Student: Which surface of the target, a winged helix-turn-helix domain, does this nanobody cover?

Target: MAEKKAAEKKVAEKTTAAKKKTTTKKSVAKKSEVLVDAENAGFRAGDVYQALSAVGTALSVAELAEKTGKTEAEVLLGIGWLLKEGKVKGLEGKVVLA

Starting nanobody: QVQLQESGGGLEQAGDSLRLSCAASGLTFSKYTMGWFRQAPGKEREFVAYISSNGGSTYYTNSVKGRFTISRDNAKNTVYLQMNSLKPEDTAVYYCARAKRGGFMEDDDYVDYWGQGTQVTVSS

Predicted structure:
């Protein structure tokens, strides 16, 4: 009538496996895919501008990343350029053509 | 002195293909975004296509997507526009252009050097 100790052993093994999985993600801290220069910023601006022109409504950073196939960091680089140029504006945490 | 010289324009029939070339001199071509603009009679000059310095990124205006291809050869300091399935609405003077800085060439404000232009005429 005391077979519940085998179940506790299995739960402990699950938590150990989950810990190992989370530690393998530390090597992903490298951010080399975001090139910081004027040309790349302009092309990321083009990605955002074309996506906003296609839908005609405000989009979030996450929505822009999905539609452009770029990372949120790349999208933010493009948004910054377009904001400085006056081609977009913020709207309730989203971005819309100005 | 920076110079951009277009060539390859001419008279074509609808459905034909044509390839434009733009040779650059007096500048460091390989560090710049390059593009093509066009101006039809009585209209404002509009962007057609532009290409990043290493050729890895391209943009096209909607009316030419799938028909026109921009490319470049940095060893020859030359940018090309392959124009397929030509339409009468493609009739214009075509200008080679170099970006000021950055890779955004959606209008004239971002261009620092222009070619003299080459005429493309498409008859129906």
């Amino acid at each position: 009538m005391a077979e519940k100790k085998a179940a506790e052993k299995k739960v402990a093994e699950k938590t150990t496996a989950a810990k190992k999985k989370t530690t393998t993600k530390k090597s992903v801290a490298k951010k080399s895919e975001v090139l910081v220069d004027a040309e790349n910023a302009g092309f990321r601006a083009g990605d955002v501008y074309q996506a906003l022109s296609a839908v005609g409504t405000a989009l979030s950073v996450a929505e822009l990343a999905e539609k452009t196939g770029k990372t949120e960091a790349e999208v933010l680089l493009g948004i910054g350029w377009l904001l400085k140029e006056g081609k977009v504006k913020g709207l309730e945490g989203k971005v819309v053509l100005a | 002195q920076v110079q951009l010289q277009e060539s390859g324009g001419g008279l074509e029939q609808a459905g034909d293909s044509l390839r434009l070339s733009c040779a650059a001199s007096g500048l460091t071509f390989s560090k710049y975004t390059m593009g093509w603009f066009r101006q039809a009679p009585g209209k404002e000059r509009e962007f057609v296509a532009y290409i990043s310095s290493n050729g890895g990124s391209t943009y096209y205006t909607n009316s030419v997507k799938g028909r026109f291809t921009i490319s470049r050869d940095n060893a020859k300091n030359t940018v090309y526009l392959q124009m397929n399935s030509l339409k009468p609405e493609d009739t214009a003077v075509y200008y080679c252009a170099r970006a000021k800085r950055g890779g955004f060439m959606e209008d004239d404000d971002y261009v620092d050097y222009w070619g003299q232009g080459t005429q493309v005429t498409v008859s129906s």

Tutor: A mostly helical one. Numbering each chain sequentially, CDR1 and CDR2 meet target E39 and F43, while CDR3 reaches across to target Y49, Q50, W81, E85 and K87. Every structure and outcome here is computed, and none is measured.

Student: Is binding worse or better with Y to S at position 110?

Tutor: Neither; it is predicted to be about the same, so the starting design remains the running best. This CDR3 tyrosine lies against target W81, E85 and K87 and hydrogen-bonds to E85. Serine loses all that, but a new backbone hydrogen bond between binder G103 and target A38 may compensate.

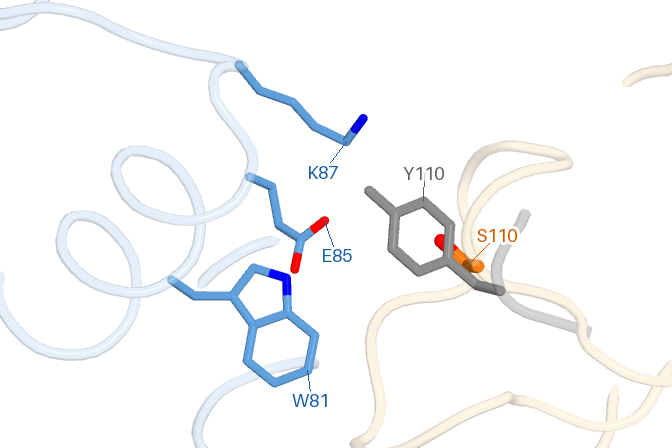
Y to S at position 110 near W81, E85 and K87, with the old side chain gray, the new one orange and target residues blue. Throughout, dashed lines are the polar contacts of just the one model drawn; the text counts only contacts that most of the models share.

Student: Does S to N at position 53 make the association less stable?

Tutor: Yes, it is predicted to. This CDR2 serine hydrogen-bonds to target E39 through both backbone and side chain. The mutant has no reliable placement, perhaps because the longer amide cannot reproduce that geometry.

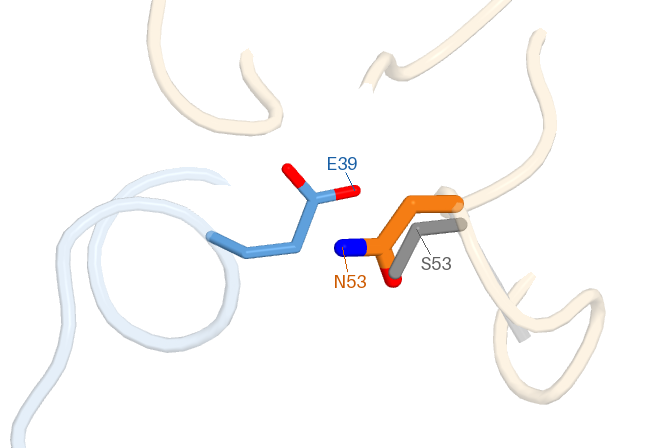
S to N at position 53, with target E39.

Student: True or false: S to K at position 52 strengthens binding.

Tutor: False; predicted binding gets far weaker. S52 in CDR2 rests against target F43, and with lysine no dependable complex emerges. A long, charged chain probably has no room there.

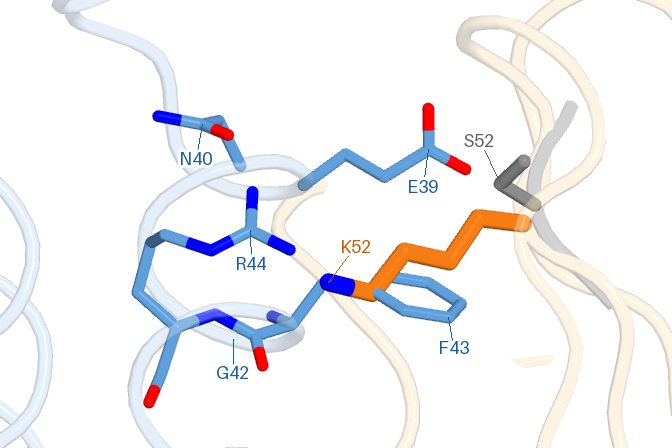
S to K at position 52, laid onto the earlier pose, with target E39, N40, G42, F43 and R44.

Student: Is S to L at position 52 a gain-of-affinity substitution?

Tutor: No, expected affinity falls steeply. Leucine usually suits an aromatic neighbour like target F43, yet this mutant's placement is also uncertain. Since leucine is uncharged, bulk looks like the shared problem.

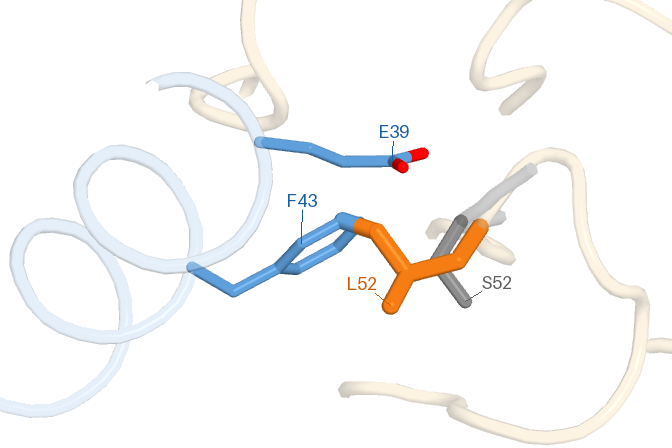
S to L at position 52, with target E39 and F43.

Student: Is binding worse or better with S to D at position 57?

Tutor: Better, by prediction, and this becomes the running best. Aspartate keeps the CDR2 serine's contact with target F43 and adds a salt bridge to the positively charged target R44.

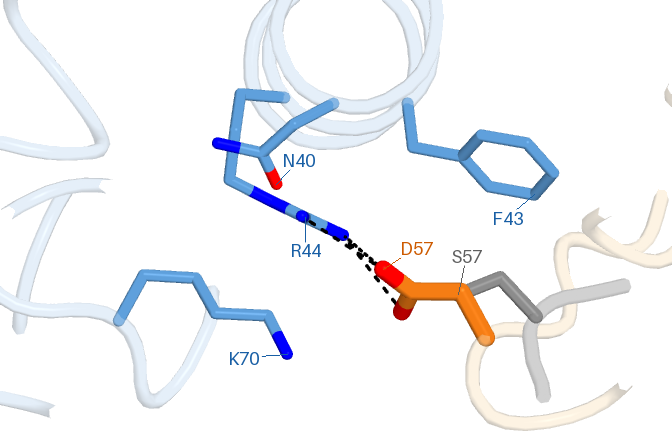
S to D at position 57, with target N40, F43, R44 and K70.

Student: Does D to N at position 57 make the association less stable?

Tutor: Yes, modelled stability drops. Asparagine still touches target F43 but loses the salt bridge to R44. The two side chains are nearly the same shape, which points to charge as aspartate's advantage.

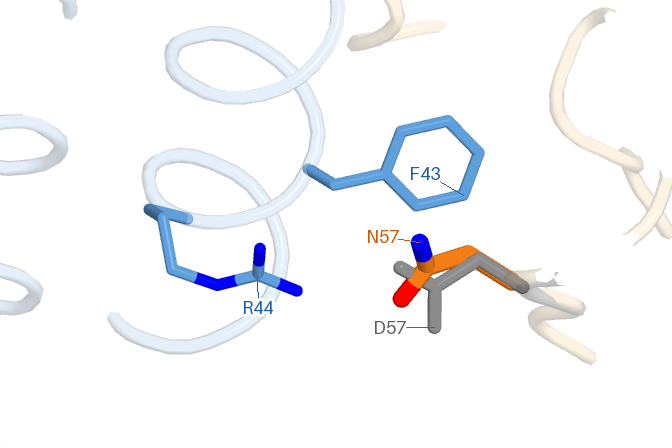
D to N at position 57, with the old binder laid onto the new pose, near target F43 and R44.

Student: True or false: D to Y at position 57 strengthens binding.

Tutor: False; computed binding weakens. Tyrosine also keeps the contact with target F43, but its ring apparently cannot make up for the lost pairing with R44. D57 stays.

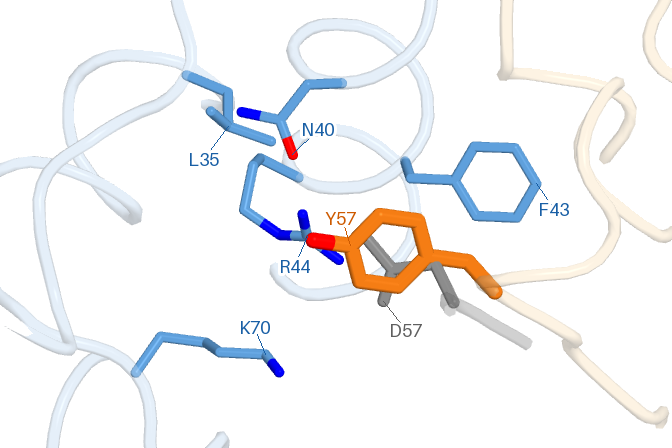
D to Y at position 57, with target L35, N40, F43, R44 and K70.

Student: Is Y to N at position 32 a gain-of-affinity substitution?

Tutor: Yes, predicted affinity improves, so N32 joins D57 in the running best. Both residues only graze target E39, so contacts don't explain the gain. An effect on the shape of CDR1 is possible.

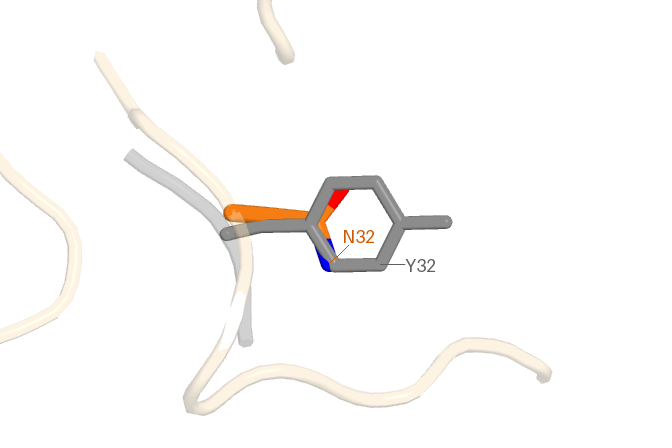
Y to N at position 32, with no target residue close enough to draw.

Student: Is binding worse or better with M to A at position 34?

Tutor: Worse, in the model. Neither CDR1 residue holds a contact with the target, and binder T33 even gains a backbone hydrogen bond to target E39. Position 34 usually faces the nanobody core, so alanine may leave the loop poorly supported.

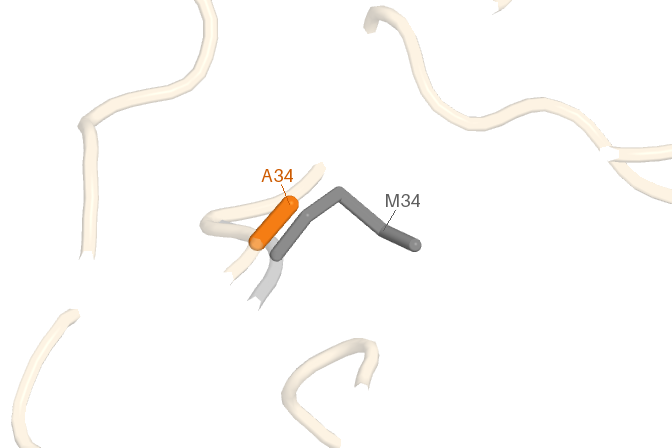
M to A at position 34, with no target residue close enough to draw.

Student: Does S to G at position 52 make the association less stable?

Tutor: Yes, it is expected to. Serine sits against target F43, whereas glycine only skims F43 and E39. Together with lysine and leucine, this suggests a snug space that needs a small side chain to fill it.

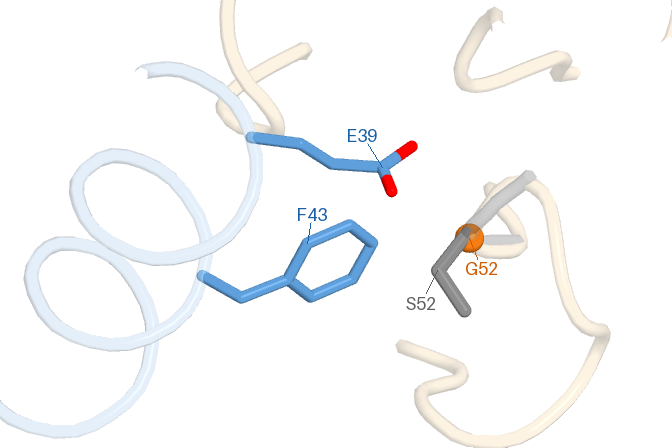
S to G at position 52, with target E39 and F43.

Student: True or false: I to Y at position 51 strengthens binding.

Tutor: False; predicted binding is much weaker. This CDR2 isoleucine hardly reaches target F43, yet the mutant cannot be placed with confidence. The position typically points inward, where a large ring could distort the loop.

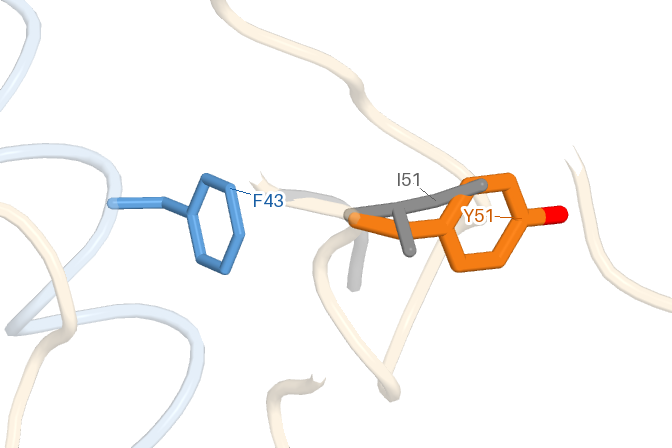
I to Y at position 51, laid onto the earlier pose, with target F43.

Student: Is N to H at position 32 a gain-of-affinity substitution?

Tutor: No, it reduces computed affinity. Histidine remains marginal to target E39, but contacts shift elsewhere. Binder Y59 loses hydrogen bonds to target D47 and the F43 backbone while gaining one to the G46 backbone, and binder Y110 leaves target K87. Binder S52 and Y60 gain contacts with target E39 and Q50, respectively. As both histidine and tyrosine trail asparagine, a ring may suit this position less well.

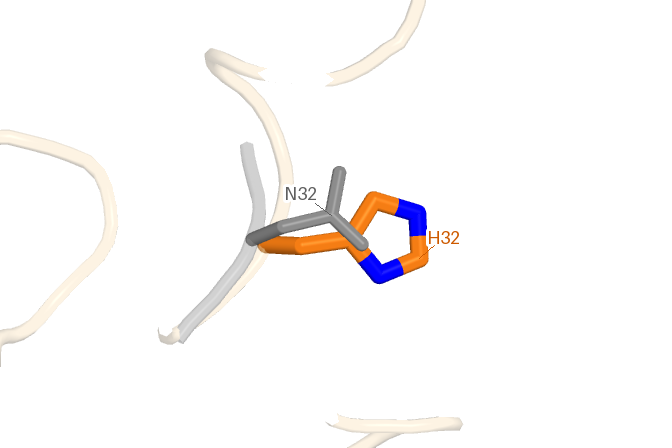
N to H at position 32, with no target residue close enough to draw.

Student: Is binding worse or better with D to Y at position 107?

Tutor: Worse, as predicted. This CDR3 aspartate forms a salt bridge with target K87. Tyrosine lies against target Y49 and K87 and hydrogen-bonds to Y49, but those contacts seem to be worth less than the charge pair.

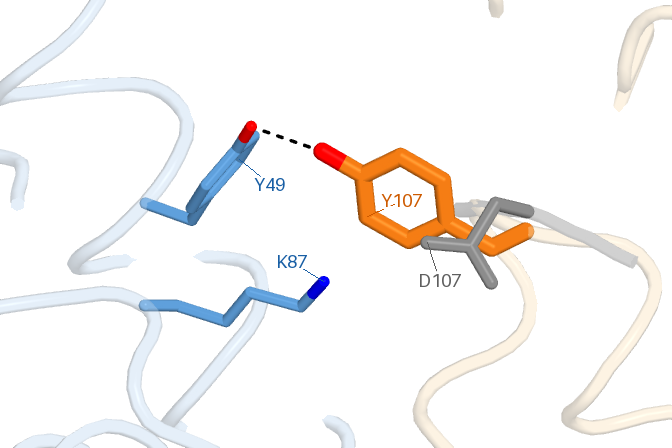
D to Y at position 107, with target Y49 and K87.

Student: Does Y to G at position 110 make the association less stable?

Tutor: Yes, predicted stability falls. Glycine gives up the hydrogen bond to target E85 and contact with E85 and K87. Serine's similar loss was tolerated in the starting design, so glycine's flexibility, or the absence of a compensating bond, may be responsible.

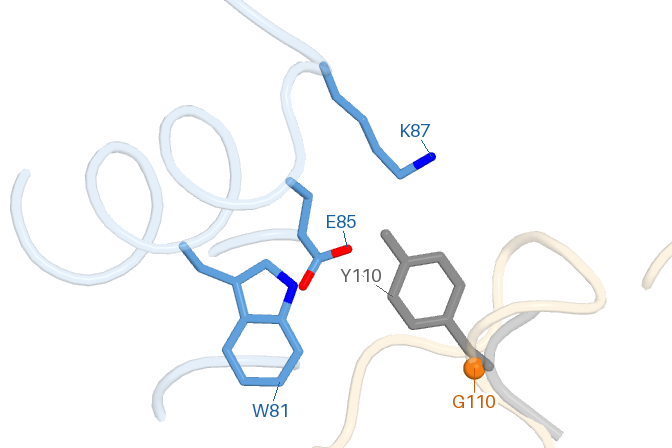
Y to G at position 110, with target W81, E85 and K87.

Student: True or false: S to V at position 53 strengthens binding.

Tutor: False; modelled binding weakens greatly. Valine touches target E39 and keeps the backbone hydrogen bond, but has no hydroxyl for the second one. A new backbone bond between binder G103 and target F43 doesn't rescue it. Given asparagine's result, E39 seems to prefer a partner both small and polar.

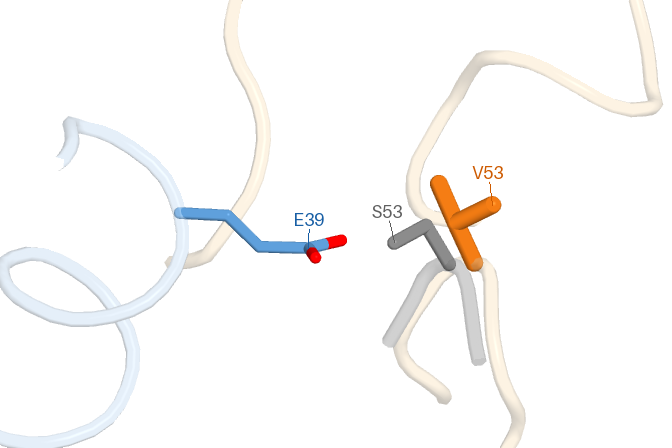
S to V at position 53, with target E39.

Student: Is Y to I at position 59 a gain-of-affinity substitution?

Tutor: Yes, expected affinity improves, and it enters the running best. This CDR2 tyrosine touches target F43, G46, D47 and Q50 and hydrogen-bonds to F43 and D47. Isoleucine drops those bonds and the Q50 contact but still covers the other three, while binder F47 and E106 now press against Q50. A compact hydrophobic side chain may let the surfaces fit more closely.

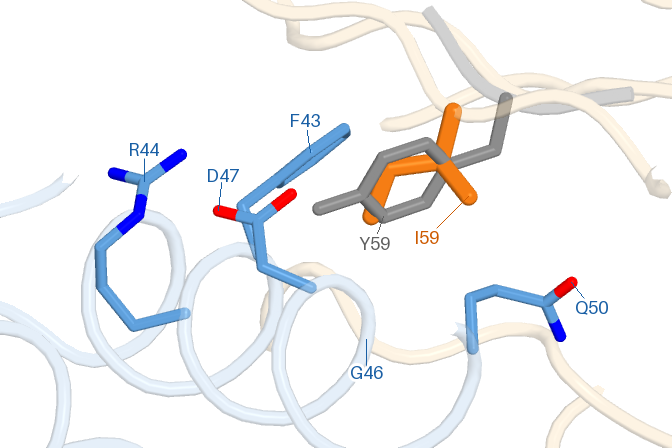
Y to I at position 59, with target F43, R44, G46, D47 and Q50.

Student: Which design is best overall?

Tutor: The one combining Y to N at position 32, S to D at position 57 and Y to I at position 59. It is predicted to bind far better than the start, with a confidently modelled interface.

Final nanobody: QVQLQESGGGLEQAGDSLRLSCAASGLTFSKNTMGWFRQAPGKEREFVAYISSNGGDTIYTNSVKGRFTISRDNAKNTVYLQMNSLKPEDTAVYYCARAKRGGFMEDDDYVDYWGQGTQVTVSS

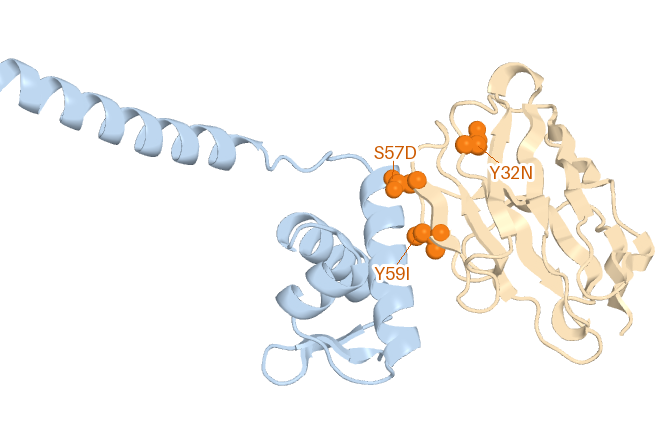
The whole final complex, with the target pale blue, the binder pale orange and side chains that differ from the start as orange spheres.

Student: So what does this target want from a binder?

Tutor: The predictions favor enclosing target F43 with binder T33, Y50, S52, D57 and I59, with serine at 52 and a compact hydrophobic residue at 59. They favor hydroxyls at binder 33 and 53 for target E39, and negative charges at binder 57 and 107 for target R44 and K87.

In CDR3, F104 covers target G42, A45, G46, Y49, W81 and L82, and E106 hydrogen-bonds to target Q50, though neither is varied here. Binder Y110 bonds to target E85 but seems less essential. At the edge, asparagine is preferred at binder 32.

The predictions argue against bulk at binder 51 and 52, asparagine or valine at 53, glycine at 52 or 110, alanine at 34, and trading either salt bridge for a neutral contact.